Designing a minibinder against a bacterial prevent-host-death protein

The starting design is an 87-residue minibinder that meets its target, a bacterial prevent-host-death protein, with two helices and a strand. All complexes described here are models, and every binding outcome is a prediction drawn from them, not a measurement.

Target sequence: MPTRVFATNEMKSNLAAHIRHVAADPRRRVFVGAHRRAEAVLVSTYSEVPEPELHMMAALSGRALGFELASARSAGLARPDVGEYRRLLAVLASRGRRPDCVGLIAAAVGAVAAQSGLSVASAVREVGELIGDALEPDLDWADLALDVEDSLGRTGGIGQGGRAHG

Starting design: MDVVGIVIVVVDDDEEDLDDVARRVAASIFNEIEKEYEEKVAEAKKENADKSPEEINKIIGKIAKDTLLKLIKRRRNSLILVIRRRR

This is the structural model for those sequences.
């Protein structure tokens, strides 16, 4: 795939368009220079997210989703919007990061179980009813749920539920 | 969703790969936000030590949601421009 290096005059004349294009497609890069040598590059901060950041995003998303669902359940409020969580799961899967998908769901399940006093199996069912139907085709909820239950079961039942020391 | 800003980075090394610099800048944004999150959680636990575990979890959950939204917004709404410094 050839890398385009736009002339400085071309960039100046079309700056707003280049900004819109990079904002619309985070994988797009705009190289600017002279004589086909890049002197500058314009990219999205969302271009290639490093693996540690993807891992943290999965962990934060799981905690946020689980907490929002548990809180809405206890207060009788509408369920949270899951669009961003589904999108992140799709990104994680497309990057070969299935363990982070498991981690996201496990964190959500753990938060629901702890706050609502549910068994892990019941919390898995609650989360699955919210997000499982909308997963990308390459993420099978039944398989994912089994991995999540296995992940949470390995902790031996300490520390995942609400601890008394607060 | 509109672009909210452009981070400008000037590089001194004329042999530096501009794309690699952009990746490192994006990574440094993550590290700063990660530190901020960990500090907020630690502070919240200390300030709310007398509250129930459920109340503390609610506070931490809100911090996690706010941090996630900051990461998403920073990532989707911001651009990085890496420029070589003239010699």

The binder's second strand, from Ser78 to Arg84, pairs through backbone hydrogen bonds with the target segment from Glu39 to Thr45. Its two helices lie across a largely helical target surface that includes Glu53, Met56, Met57 and Leu60. Each variant is made from the best design so far, called the baseline, and compared with it. Substitutions always refer to binder positions.

The first variant, Glu34Ser/Leu81Tyr, is classed as affinity-enhancing in the prediction. In the first helix, Glu34 rests on the target's Met56, which the shorter serine only grazes. In the second strand, Leu81 touches the target's Leu42, while the larger tyrosine also covers Ala40 and Val41. Broader coverage of these hydrophobic residues could help, as could removing a charge beside methionine, but the pair does not separate the two effects. Both substitutions enter the baseline.

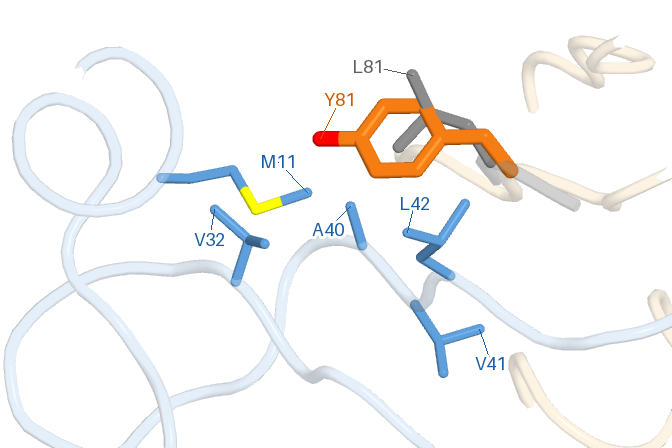
Leu81Tyr beside target Ala40, Val41 and Leu42, with the old side chain in gray, the new one in orange and target residues in blue. These views use one predicted model apiece and draw its polar contacts as dashes; the discussion ignores those that don't recur across predictions.

Ile83Pro likely disfavors complex formation, and by a large margin. Ile83 sits in the pairing strand against the target's Ala40. Proline keeps no stable contact with the target, and the binder shifts its pose. Proline lacks a backbone NH and restricts backbone angles, so it plausibly distorts the strand. The baseline keeps isoleucine.

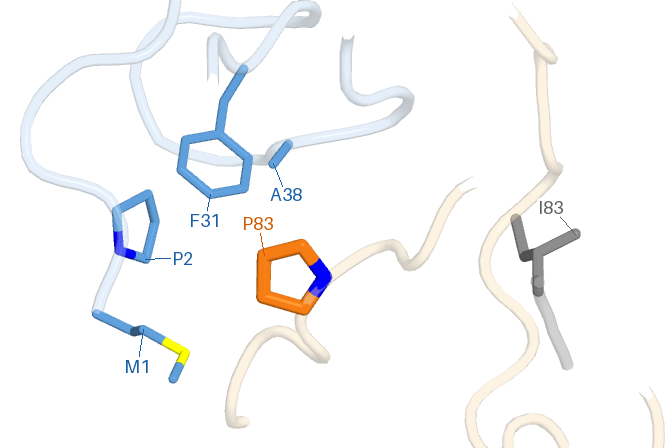
Ile83Pro with the old binder laid onto the new pose, shown with target Met1, Pro2, Phe31 and Ala38.

With Thr67Lys/Leu79Phe, the binder is expected to bind about equally well. In the second helix, lysine gives up the contact that Thr67 makes with the target's Leu60. In the strand, phenylalanine stays on the target's Ile19, Val22 and Ser44, trading Leu42 for Ala23 and Val43. This hydrophobic patch seems to have room for a ring, although a gain at one position could be hiding a loss at the other. Neither substitution is kept.

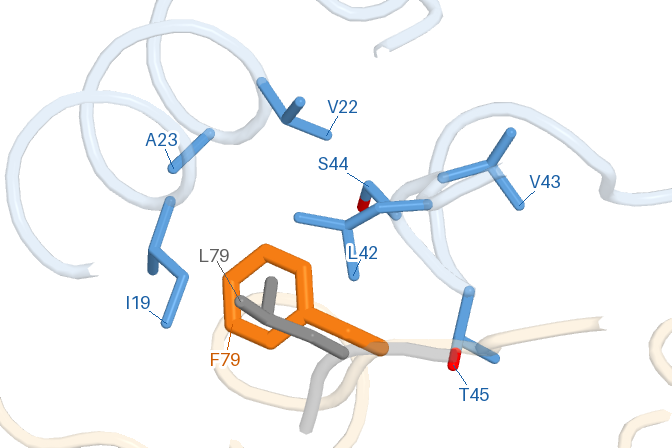
Leu79Phe among target Ile19, Val22, Ala23, Leu42, Val43, Ser44 and Thr45.

What Val4Ile does to predicted binding is leave it much as it is. Val4, in a loop near the binder's N-terminus, leans on the target's Ile19, and the extra carbon of isoleucine reaches Ala23 as well. Elsewhere, the binder's Arg76 loses both a salt bridge to the target's Glu84 and an unfavorable approach to Arg87. These changes bring no net benefit, and valine stays.

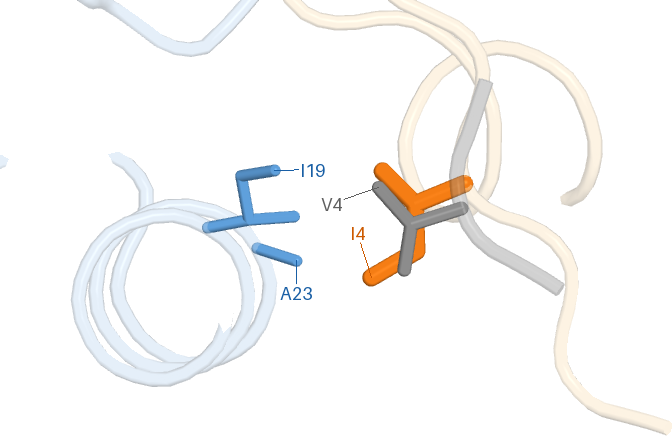
Val4Ile next to target Ile19 and Ala23.

The next variant is Asn31Arg/Leu68Phe, which is modeled as a tighter binder than the baseline. Asn31, in the first helix, scarcely reaches the target's Glu53, whereas the long, positive arginine forms a salt bridge with it. In the second helix, Leu68 lies against the target's Leu60, Ser61, Ala64 and Tyr85. Phenylalanine keeps the last three and adds Glu84, while the binder's Leu71 picks up Leu60. Both the charge pairing and a fuller fit between helices are reasonable sources of the gain. The two substitutions are carried forward together.

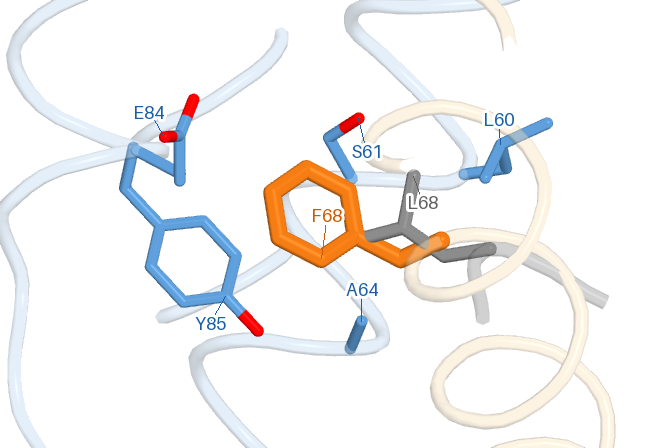
Leu68Phe with target Leu60, Ser61, Ala64, Glu84 and Tyr85.

After Arg75Leu, the predicted affinity is higher. In the baseline, Arg75 near the end of the second helix touches the target's Tyr46 and forms a salt bridge with Glu84. Leucine gives up that bridge but nestles against the target's Thr45, Tyr46 and Val49, and its backbone hydrogen-bonds to the backbone of Tyr46. The inference is that this partly nonpolar site gains more from a compact hydrophobic side chain than from an ion pair. Leu75 joins the baseline.

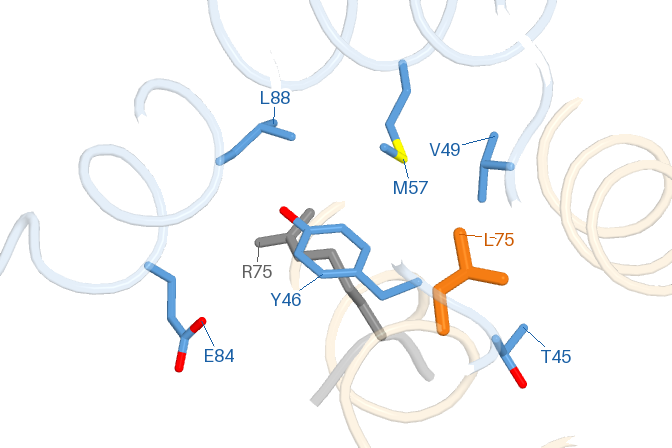
Arg75Leu with target Thr45, Tyr46, Val49, Met57, Glu84 and Leu88.

Phe30Arg/Arg74Thr is classed as strongly affinity-reducing in the prediction. Phe30, in the first helix, lies on the target's Glu53, Met56 and Met57. Arginine leaves all three, instead touching Val49 and hydrogen-bonding to the target backbone at Thr45 and Glu48. The binder's Ala22 and Ala26 also lose their contacts with the target's Glu48. Position 74, in the second helix, only brushes the target's Thr45 with either residue. Losing hydrophobic cover over the methionines is the likelier cause, though Arg74Thr cannot be excluded. Both substitutions are dropped.

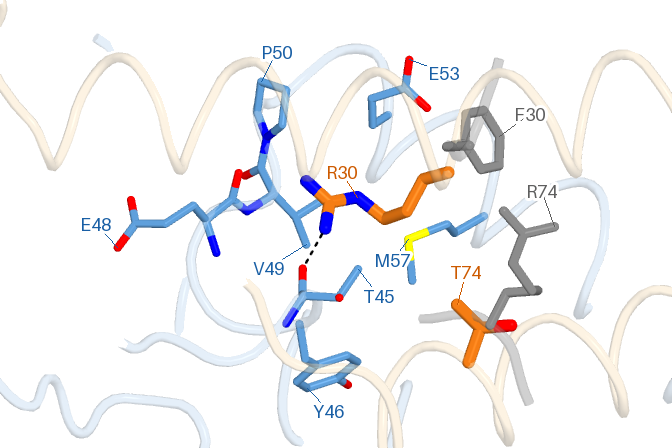
Phe30Arg/Arg74Thr with target Thr45, Tyr46, Glu48, Val49, Pro50, Glu53 and Met57.

Phe30Val likely favors complex formation. Valine keeps the ring's contacts with the target's Glu53 and Met57 and exchanges Met56 for Val49. The binder's Arg31 now reaches Met56, and its Phe68 adds the target's Leu60 and Leu88. A smaller side chain that is still hydrophobic may let both helices settle more closely. Together with the arginine variant, this suggests that nonpolar character matters more than bulk at position 30. Val30 is carried forward.

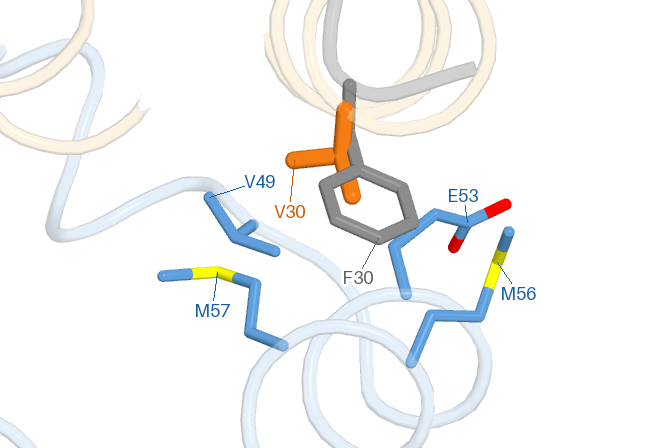
Phe30Val against target Val49, Glu53, Met56 and Met57.

If Arg76Lys is made, the binder should bind about equally well, according to the model. At the end of the second helix, both side chains touch the target's Tyr46, form a salt bridge with Glu84 and sit near the like charge of Arg87. Lysine shifts some packing from Arg87 to Glu84, but the electrostatic balance appears unchanged. The baseline retains arginine.

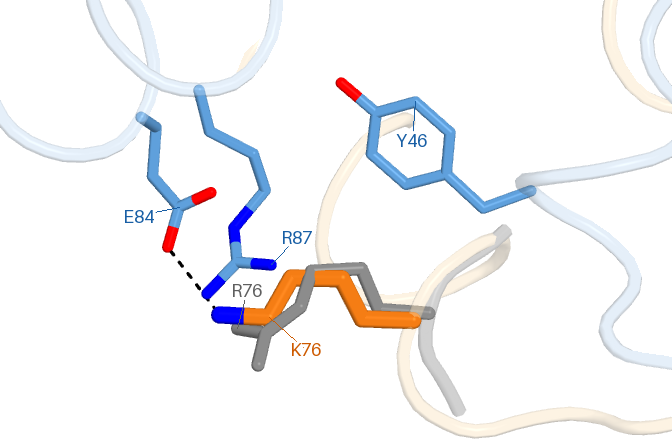
Arg76Lys with target Tyr46, Glu84 and Arg87.

The computed effect of Ile80Phe is to weaken binding. Both residues make the strand's backbone hydrogen bond to the target's Val43 and touch Thr45. The ring adds packing on Val43, while the neighboring binder residue Tyr81 loses the target's Val41. The contacts do not clearly explain the loss, but a beta-branched residue may simply suit this strand position better than a bulky ring. Ile80 stays.

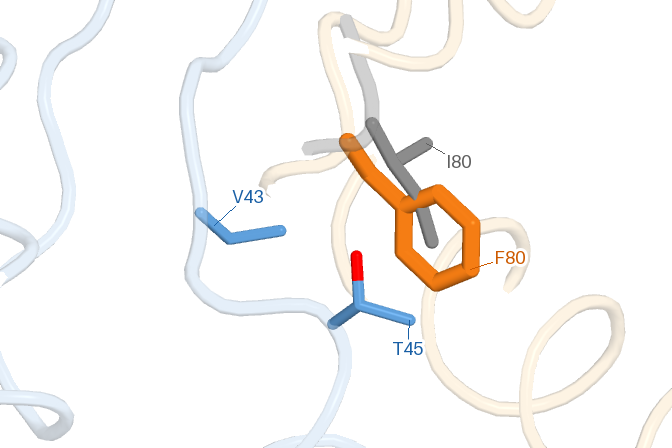
Ile80Phe beside target Val43 and Thr45.

Arg84His gives a design predicted to be about as tight a binder as the baseline. At the end of the pairing strand, histidine preserves the backbone hydrogen bond to the target's Glu39 and loses arginine's packing against that residue. The backbone therefore seems to do the useful work here. The substitution is not adopted.

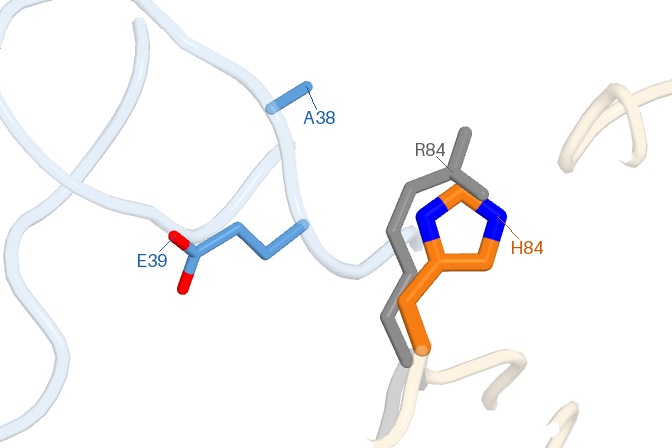
Arg84His near target Ala38 and Glu39.

After Arg31Glu/Arg76Tyr, the modeled affinity is lower. Glutamate replaces the salt bridge to the target's Glu53 with a close approach of two negative charges, and it loses the packing on Met56. Tyr76 still touches the target's Tyr46 and Arg87 and removes the repulsion from the latter, but it cannot form the salt bridge with Glu84. Either substitution could account for the decline, since each undoes a favorable charge pair. Both arginines remain.

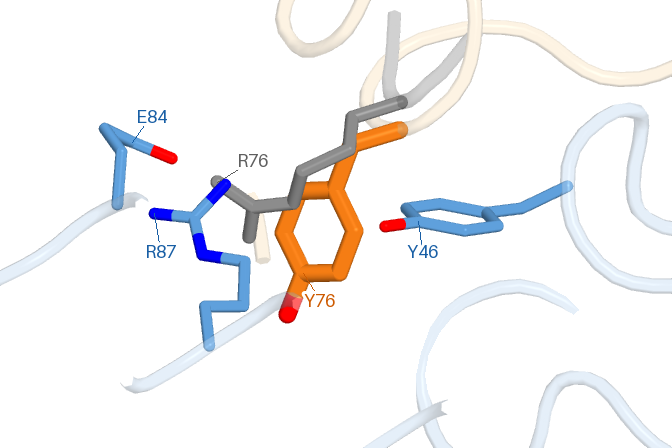
Arg76Tyr with target Tyr46, Glu84 and Arg87.

Tyr81Leu, which restores the starting residue, is classed as roughly affinity-neutral in the prediction. Leucine keeps the target's Leu42 but gives up Ala40 and Val41, and the binder's Asp14 gains a salt bridge with the target's Arg37. The ring's wider coverage thus appears dispensable in this background, which cautions against crediting tyrosine for the first variant's gain. The baseline keeps Tyr81.

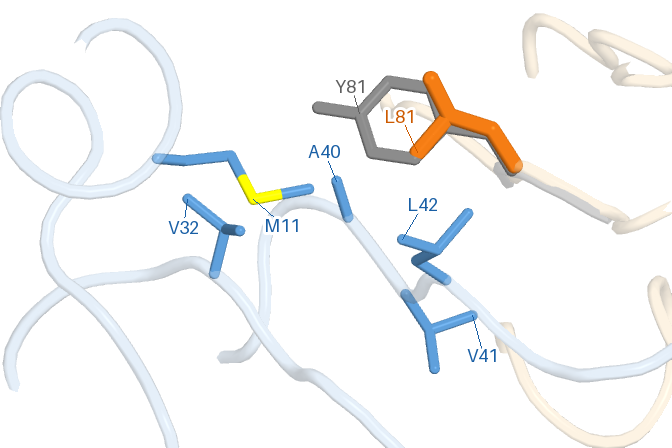
Tyr81Leu beside target Met11, Val32, Ala40, Val41 and Leu42.

Lys58Met/Tyr81Leu likely leaves complex formation about unaffected. In the second helix, Lys58 only skims the target's Phe67 and Gln115, whereas methionine settles against Phe67. Leu81 again touches only the target's Leu42, and the binder's Ile83 loses Ala40. Since Tyr81Leu alone is neutral, the new methionine contact seems to add little. Neither substitution is kept.

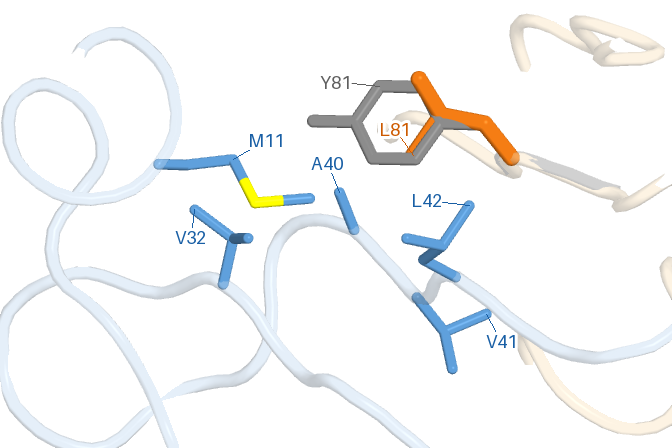
Tyr81Leu from the paired variant, with target Met11, Val32, Ala40, Val41 and Leu42.

If Arg31His is made, the binder is expected to bind about as well as before. Histidine replaces the salt bridge to the target's Glu53 with a hydrogen bond and still rests on Glu53 and Met56. A full positive charge appears unnecessary here when the side chain can hydrogen-bond to the glutamate and cover the methionine. Arg31 stays.

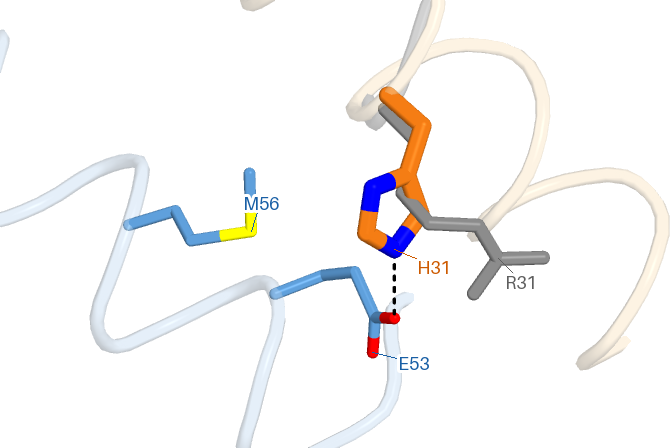
Arg31His with target Glu53 and Met56.

The best design overall is the baseline reached with Phe30Val, which carries Phe30Val/Asn31Arg/Glu34Ser/Leu68Phe/Arg75Leu/Leu81Tyr. It is predicted to bind far better than the starting design, and its interface is modeled with confidence.

Final design: MDVVGIVIVVVDDDEEDLDDVARRVAASIVREISKEYEEKVAEAKKENADKSPEEINKIIGKIAKDTFLKLIKRLRNSLIYVIRRRR

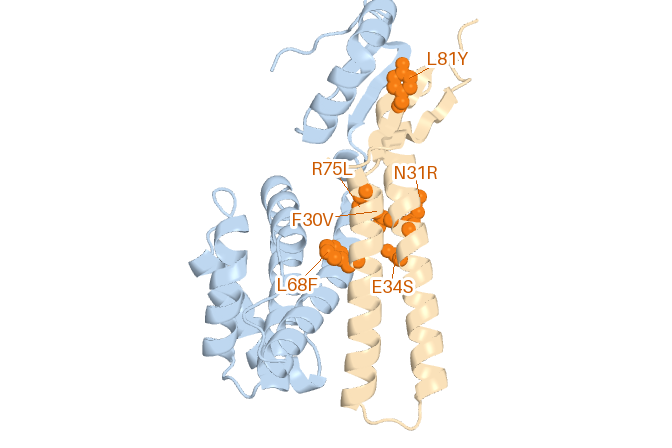
The final complex, with the target in pale blue, the binder in pale orange and the side chains that differ from the start as orange spheres.

The predictions favor a binder whose strand from position 78 to 84 pairs with the target's Glu39 to Thr45. That strand does well with hydrophobic residues at 79 and 83, isoleucine at 80 and either leucine or tyrosine at 81, while 84 accepts arginine or histidine. On the helices, the clearest preferences are a small hydrophobic residue at 30 and leucine at 75, both facing the target's Val49 and Met57. Phenylalanine at 68 fits the site around the target's Leu60, Tyr85 and Leu88, although its benefit is seen only together with Arg31. Around this core, the models favor arginine or histidine at 31 for the target's Glu53, and arginine or lysine at 76 for its Glu84.

The predictions argue against proline at 83 and phenylalanine at 80. On the less direct evidence of paired substitutions, they also argue against arginine at 30 and against combining an acid at 31 with loss of the positive charge at 76. Extra contacts at peripheral positions such as 4 and 58 bring no predicted gain.